A glutamine on a helix of a Streptomyces tail assembly chaperone marked this binding site: a polar side chain amid leucines and a phenylalanine, hydrogen-bonded to the backbone of a nanobody's CDR3 loop. Variants of that nanobody were ranked in turn, each against the running best. All structures and binding effects described here were computed, and none was measured.

Target sequence: MATFSLDDIRSAADAKYGSTDIQIDDKTTVVLRNPLRLSKTERDELGSLQDKLDGDDALDQADVLADAIRLVAKDKKIAEKLIEQIDGDLALLAQVFSTYSKGTQAGEA

Starting nanobody: QLQLVESGGGLVQAGGSMRLSCAASRNTLFLSAGWHRQAPGKQRELVAKIDAERIDYADSVKGRFTISRDNTKNTVYLQMNSLKVEDTAVYYCAAIAMLTLIEYWGQGTQVTVSS

Residues are numbered sequentially along each chain, without an antibody numbering scheme.

## Trial 1: p.Leu99Thr

Binder Leu99, in CDR3, sat among target Leu46, Leu49, Gln50, Leu53, Leu65, Ala68 and Phe97, with its backbone hydrogen-bonded to Gln50. Its mutation to threonine was strongly disfavored by the calculation. No reliable complex was predicted, probably because a short, partly polar side chain would leave this hydrophobic pocket underfilled.

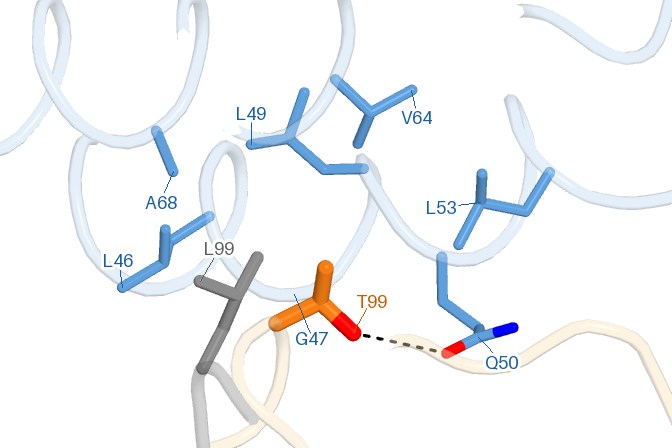
The p.Leu99Thr site, with the old side chain gray, the new one orange and target residues, including Leu46, Leu49 and Leu53, blue. These views use one predicted model apiece and draw its polar contacts as dashes; the description keeps to bonds found in a majority of the models.

## Trial 2: p.Leu31Val

Valine replaced binder Leu31, a CDR1 residue lying against target Ser98 and Ser101. The variant was inferior by the score. Val31 kept both contacts and added target Phe97, while binder Met98 gained target Leu65, so the contacts did not explain the decline.

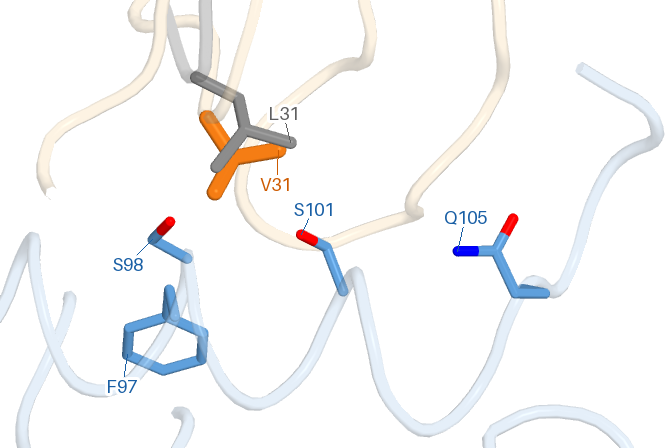
The p.Leu31Val mutation beside target Phe97, Ser98 and Ser101.

## Trial 3: p.Leu99Gln

Binder Leu99, seated in the target's leucine-rich pocket, became glutamine. The calculation heavily disfavored this variant and left its placement uncertain. Glutamine has enough reach, but burying its amide among nonpolar side chains would probably sacrifice hydration for little return.

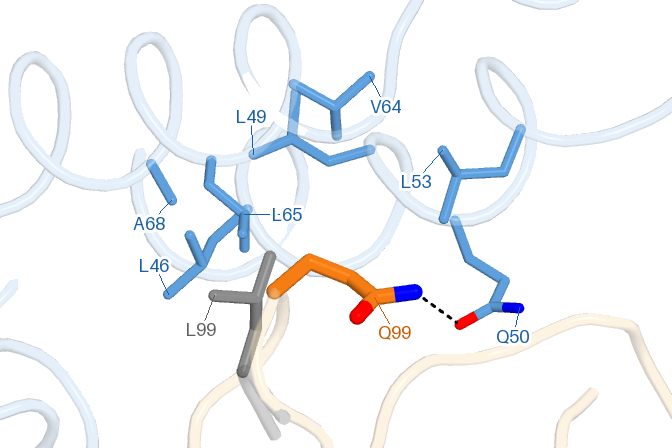
The p.Leu99Gln mutation among target Leu46, Leu49, Leu53 and Leu65.

## Trial 4: p.Thr100Tyr

Tyrosine replaced binder Thr100, which rested against target Gln50 and hydrogen-bonded to it through the CDR3 backbone. By the score, the result was far inferior. No dependable binding mode emerged, possibly because the large ring could not be accommodated with the loop so close to the helix.

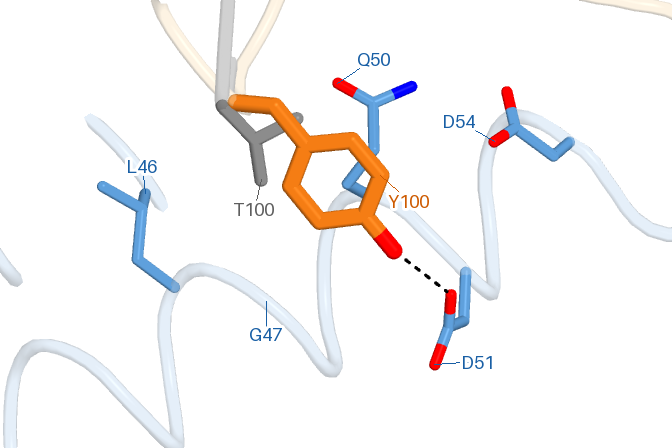
The p.Thr100Tyr mutation near target Gly47, Gln50 and Asp51.

## Trial 5: p.Leu99Tyr

This mutation put tyrosine in place of binder Leu99, whose neighbors included target Leu53, Ala68 and Phe97. It was strongly disfavored by the calculation, and the starting design remained the running best. The complex could not be modelled with confidence; a rigid ring tipped with a hydroxyl may have been both too bulky and too polar for the pocket.

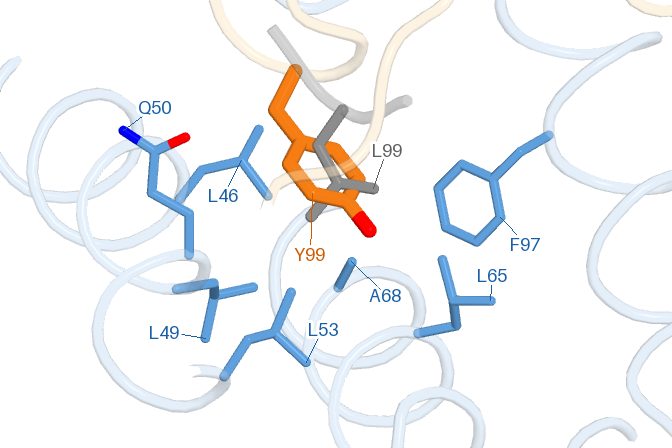
The p.Leu99Tyr mutation with target Leu53, Leu65, Ala68 and Phe97.

## Trial 6: p.Arg26His

Binder Arg26, in CDR1, only grazed target Asp54 and Asp56. The calculation favored its mutation to histidine, which entered the running best. His26 lay against both aspartates and hydrogen-bonded to Asp56. Elsewhere, binder Tyr104 gained a hydrogen bond to target Asp54, while binder Glu53 lost its packing against target Gln95. A compact polar ring apparently suited this acidic edge better than a long, flexible side chain, despite arginine's complementary charge.

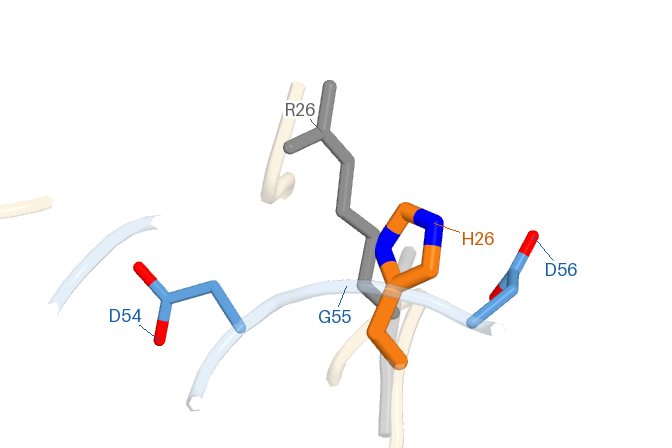
The p.Arg26His mutation beside target Asp54, Gly55 and Asp56.

## Trial 7: p.Thr28Lys

Lysine replaced binder Thr28, a CDR1 residue hydrogen-bonded to target Asp54 and the backbone of target Leu53. The variant was about level by the score and was not kept. Lys28 merely brushed target Gln61, and binder Met98 lost contact with target Leu53. However, binder Asn27 now touched target Leu53 and Asp54 and hydrogen-bonded to the latter, which may have offset the losses.

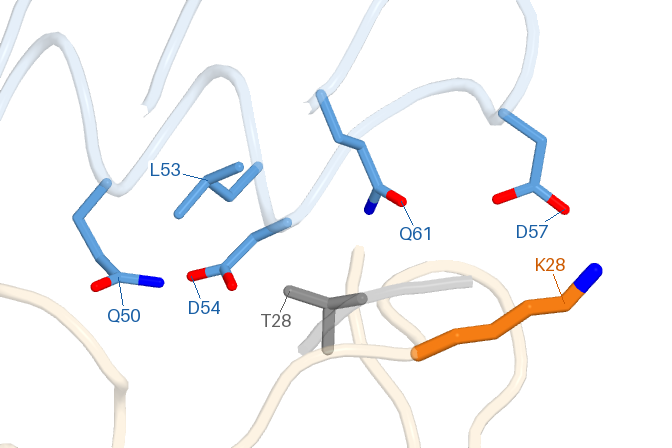
The p.Thr28Lys mutation near target Leu53, Asp54 and Gln61.

## Trial 8: p.His26Asn

Binder His26, which lay against target Asp54 and Asp56 and hydrogen-bonded to Asp56, was changed to asparagine. This proved far inferior by the score, and no trustworthy pose was obtained. Asparagine can also donate hydrogen bonds, so the reach or packing surface of the ring may have mattered.

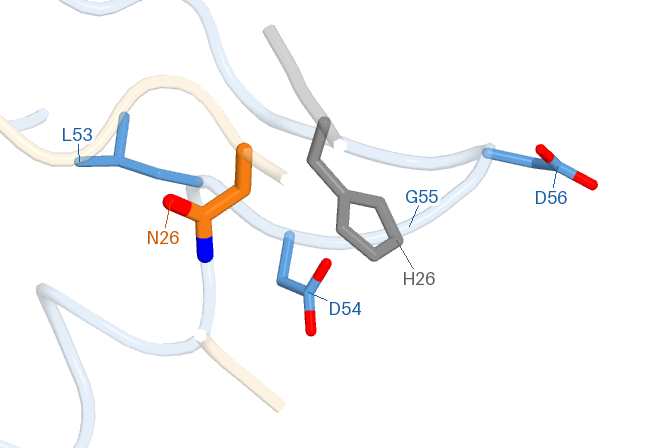
The p.His26Asn mutation with target Leu53, Asp54, Gly55 and Asp56.

## Trial 9: p.Leu29His

In CDR1, binder Leu29 touched target Gln61 and Leu90. The calculation strongly disfavored histidine in its place. His29 contacted target Leu53 and hydrogen-bonded to that residue's backbone, to Gln61 and, through its own backbone, to Asp54. Binder Leu101 gained contact with target Ser101, but binder Thr28 lost its hydrogen bonds and binder Ala97 parted from target Gln50. The new polar contacts seemingly came at the expense of a better loop arrangement.

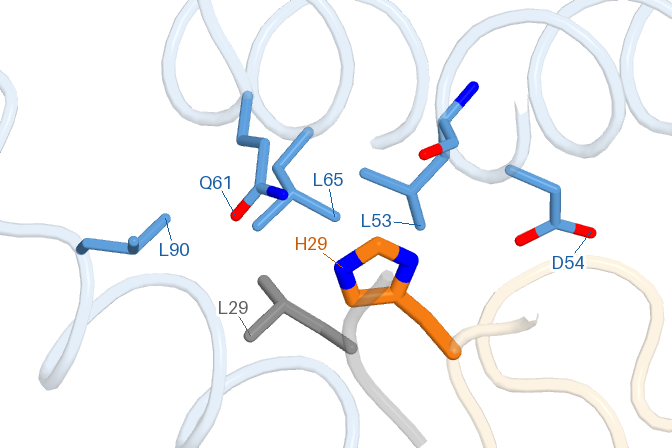
The p.Leu29His mutation among target Leu53, Asp54, Gln61 and Leu90.

## Trial 10: p.Leu29Val

Binder Leu29, in contact with target Gln61 and Leu90, was next changed to valine. The score placed this variant as inferior to the running best. Val29 only skimmed target Leu53, Gln61 and Ala94, suggesting that hydrophobic character was not enough without leucine's length.

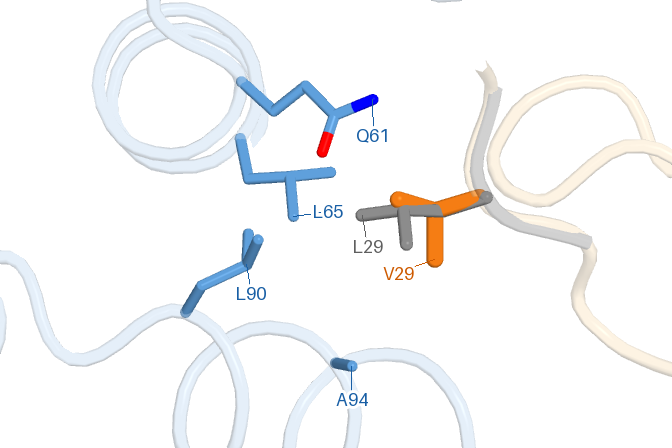
The p.Leu29Val mutation near target Gln61, Leu65, Leu90 and Ala94.

## Trial 11: p.Leu99Met

Methionine replaced binder Leu99, then surrounded by target Leu46, Leu49, Gln50, Leu53, Ala68 and Phe97. The mutation was disfavored by the calculation by a wide margin and yielded no reliable complex. Since methionine is nonpolar and similar in volume, the pocket appeared to select for leucine's branched shape as well.

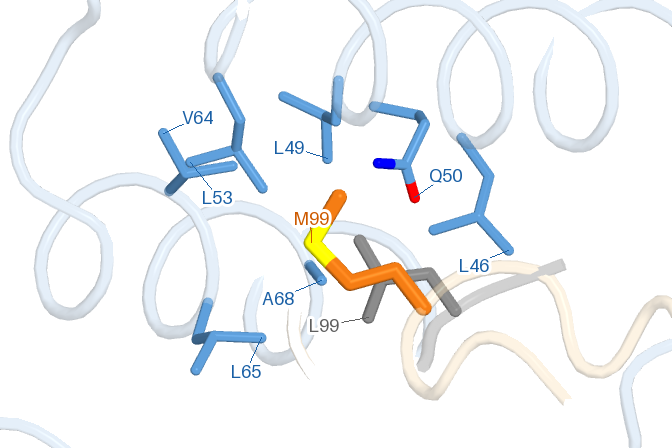
The p.Leu99Met mutation among target Leu46, Leu49, Leu53 and Ala68.

## Trial 12: p.Leu29Ser

Serine was substituted for binder Leu29, which leaned on target Gln61 and Leu90. The variant was far inferior by the score, and its position on the target was unresolved. A small polar side chain presumably could not supply leucine's nonpolar packing.

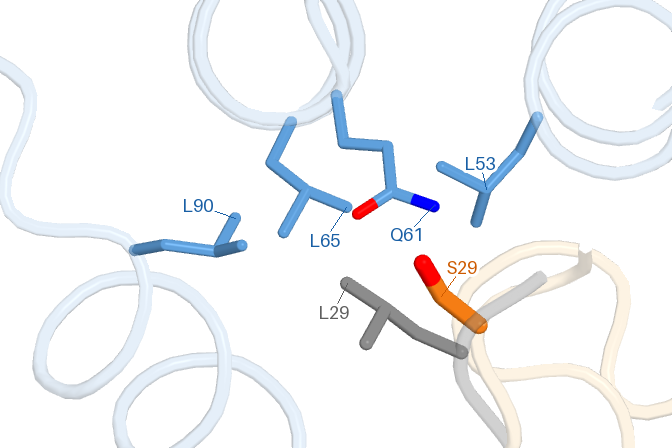
The p.Leu29Ser variant laid onto the earlier design's pose, with target Leu53, Gln61, Leu65 and Leu90.

## Trial 13: p.Thr28Ser and p.Ala52Leu

Binder Thr28, hydrogen-bonded to target Asp54 and the Leu53 backbone, became serine. At the same time, binder Ala52 in CDR2, which scarcely reached target Gln95 and Ser98, became leucine. The pair was favored by the calculation, and both mutations were carried forward.

Ser28 preserved the hydrogen bonds and also nestled against target Asp54. Leu52 reached target Ala94, and binder Glu53 gained a hydrogen bond to target Ser98. Serine retains threonine's hydroxyl with less bulk, while leucine offers the helix more nonpolar surface. Either or both could have helped, as neither was tested alone.

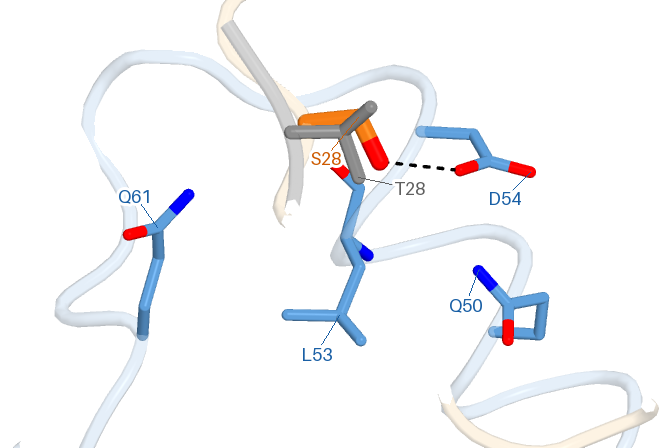
The p.Thr28Ser mutation beside target Gln50, Leu53, Asp54 and Gln61.

## Trial 14: p.Leu29Ala

In the new running best, binder Leu29 rested on target Gln61. Trimming it to alanine gave a design far inferior by the score. Ala29 touched target Leu53, and its backbone hydrogen-bonded to target Gln50 and Asp54. Meanwhile, binder Leu2 lost contact with target Asp54, and binder His26 with target Asp54 and Gly55. Removing the larger side chain probably let CDR1 shift, disturbing neighboring contacts.

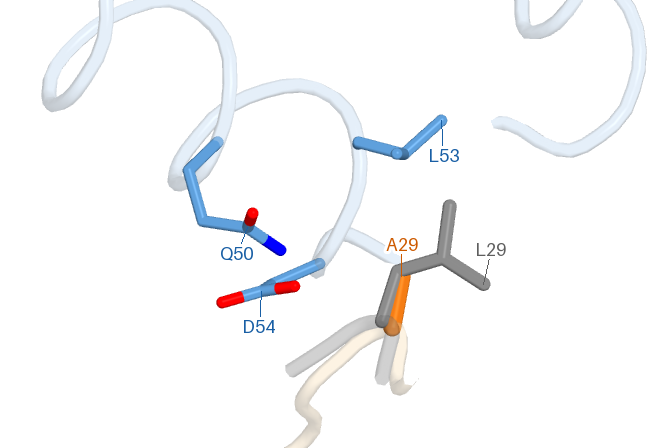
The p.Leu29Ala site, with the old binder laid onto the new pose beside target Gln50, Leu53 and Asp54.

## Trial 15: p.Leu29Ser and p.Ala97Pro

Serine replaced binder Leu29, next to target Gln61, and proline replaced binder Ala97, a CDR3 residue touching target Gln50. The calculation heavily disfavored the combination and produced no convincing pose. The serine mutation had been very costly alone in an earlier background and might account for this result, so the effect of proline remained unknown.

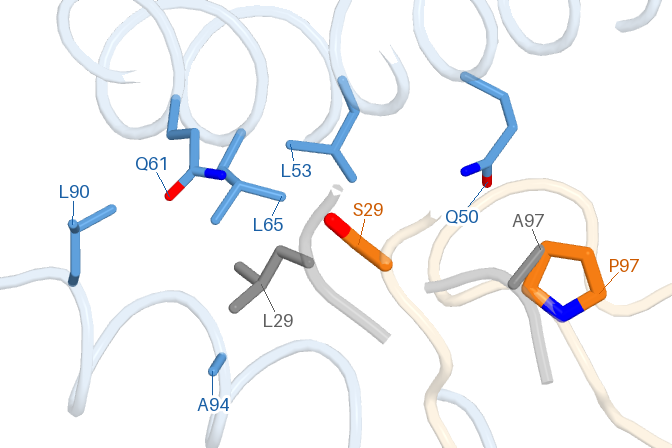
The p.Leu29Ser and p.Ala97Pro mutations with target Gln50, Leu53, Gln61 and Leu90.

## Trial 16: p.Leu99Phe and p.Tyr104Asn

Binder Leu99, in the hydrophobic pocket, became phenylalanine, while binder Tyr104, a CDR3 residue hydrogen-bonded to target Asp54, became asparagine. Together they were far inferior by the score.

Phe99 kept the pocket contacts and added target Val64, whereas Asn104 made no lasting contact. Binder Asp51 gained a salt bridge to target Lys102, and the backbone of binder Met98 gained a hydrogen bond to target Ser101. However, Met98 left target Ala94, and binder Ser28 lost its bond to the target Leu53 backbone. The larger ring may have displaced the binder, or the missing tyrosine bond may have mattered; the trial could not separate the two.

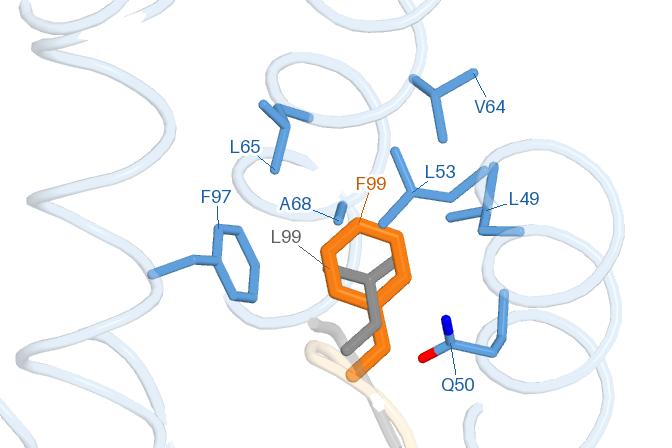
The p.Leu99Phe mutation among target Leu49, Leu53, Val64 and Phe97.

## Trial 17: p.Leu101Gly

Binder Leu101, in CDR3, lay against target Ser101. Its mutation to glycine was superior by the score and joined the running best. Gly101 had no persistent contact with the target, and binder Leu52 took over from binder Leu31 in touching target Ser98. These contacts did not readily explain the gain, although glycine's backbone freedom may have eased the seating of the loop.

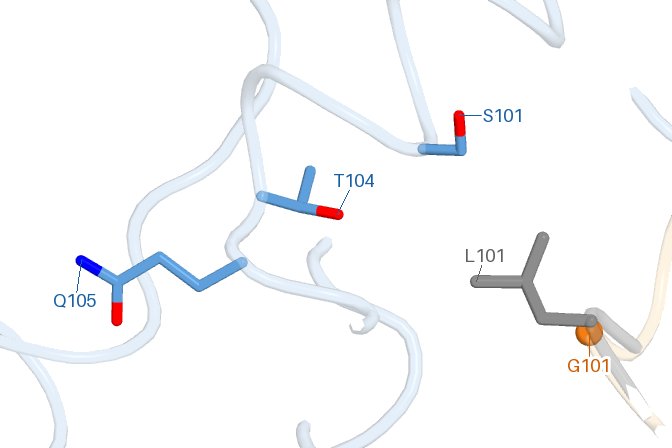
The p.Leu101Gly mutation near target Ser101, Thr104 and Gln105.

## Trial 18: p.Met98Thr

Threonine replaced binder Met98, a CDR3 residue that lay across target Ala94 and Phe97 with its backbone hydrogen-bonded to target Gln50. The calculation strongly disfavored the change. Thr98 retained only the Phe97 contact. Although binder Leu52 gained target Gln95, binder Ser28 lost its bond to the target Leu53 backbone and binder Leu29 lost target Leu65. The short, branched side chain probably could not span the same surface, with effects extending into CDR1.

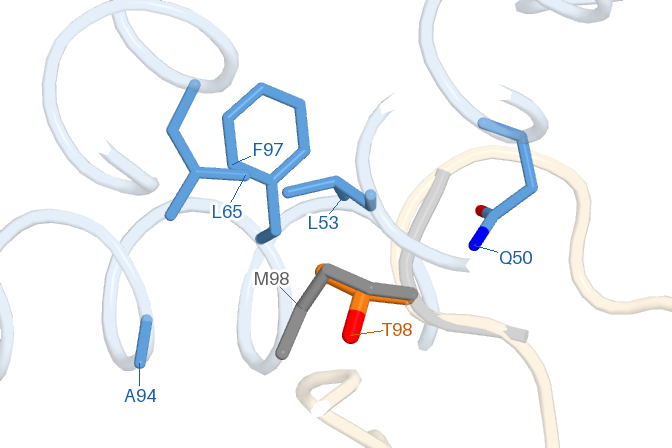
The p.Met98Thr mutation with target Gln50, Ala94 and Phe97.

## Trial 19: p.Ala97Asn

Binder Ala97, tucked against target Gln50, was changed to asparagine. The variant was far inferior by the score and could not be placed reliably. A larger polar group may have crowded Gln50 where it met the CDR3 backbone.

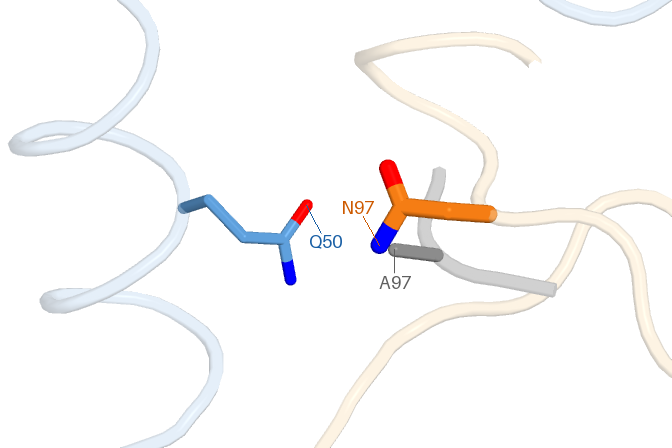
The p.Ala97Asn mutation beside target Gln50.

## The overall best design

The design from trial 17 ranked highest. It carried p.Arg26His, p.Thr28Ser, p.Ala52Leu and p.Leu101Gly, was far superior to the start by the score, and had a confidently predicted interface.

Final nanobody: QLQLVESGGGLVQAGGSMRLSCAASHNSLFLSAGWHRQAPGKQRELVAKIDLERIDYADSVKGRFTISRDNTKNTVYLQMNSLKVEDTAVYYCAAIAMLTGIEYWGQGTQVTVSS

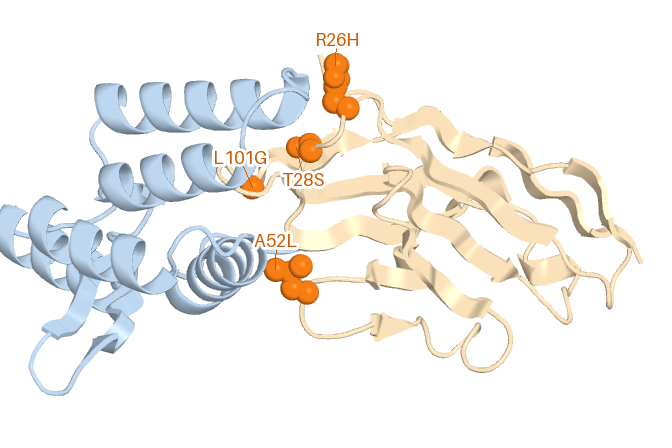
The whole final complex, with the target pale blue, the binder pale orange and side chains that differ from the start shown as orange spheres.

## What the predictions favored

The predictions favored a CDR3 that placed leucine at binder position 99, in the pocket formed by target Leu46, Leu49, Leu53, Leu65, Ala68 and Phe97. Around it, the backbone of binder residues 98 to 100 hydrogen-bonded to target Gln50. The preferred binder side chains here were a small alanine at 97, a long nonpolar methionine at 98 and a compact threonine at 100, with glycine preferred to leucine at 101.

In CDR1, the calculation favored histidine at 26 beside the target's acidic edge and leucine at 29 against target Gln61 and Leu65. Leucine also outranked valine at 31. Serine or threonine at 28 hydrogen-bonded to target Asp54 and the Leu53 backbone, although lysine was tolerated. The modelled interface also included binder Leu52 on target Ala94 and Ser98, a salt bridge from binder Glu53 to target Lys102, and a hydrogen bond from binder Tyr104 to target Asp54, none of which was tested in isolation.

The changes to avoid, according to the predictions, were polar or differently shaped side chains at binder position 99, shorter or polar ones at 29, asparagine at 26, threonine at 98 and added bulk at 97 or 100. New contacts were a poor guide to predicted binding when they displaced existing ones.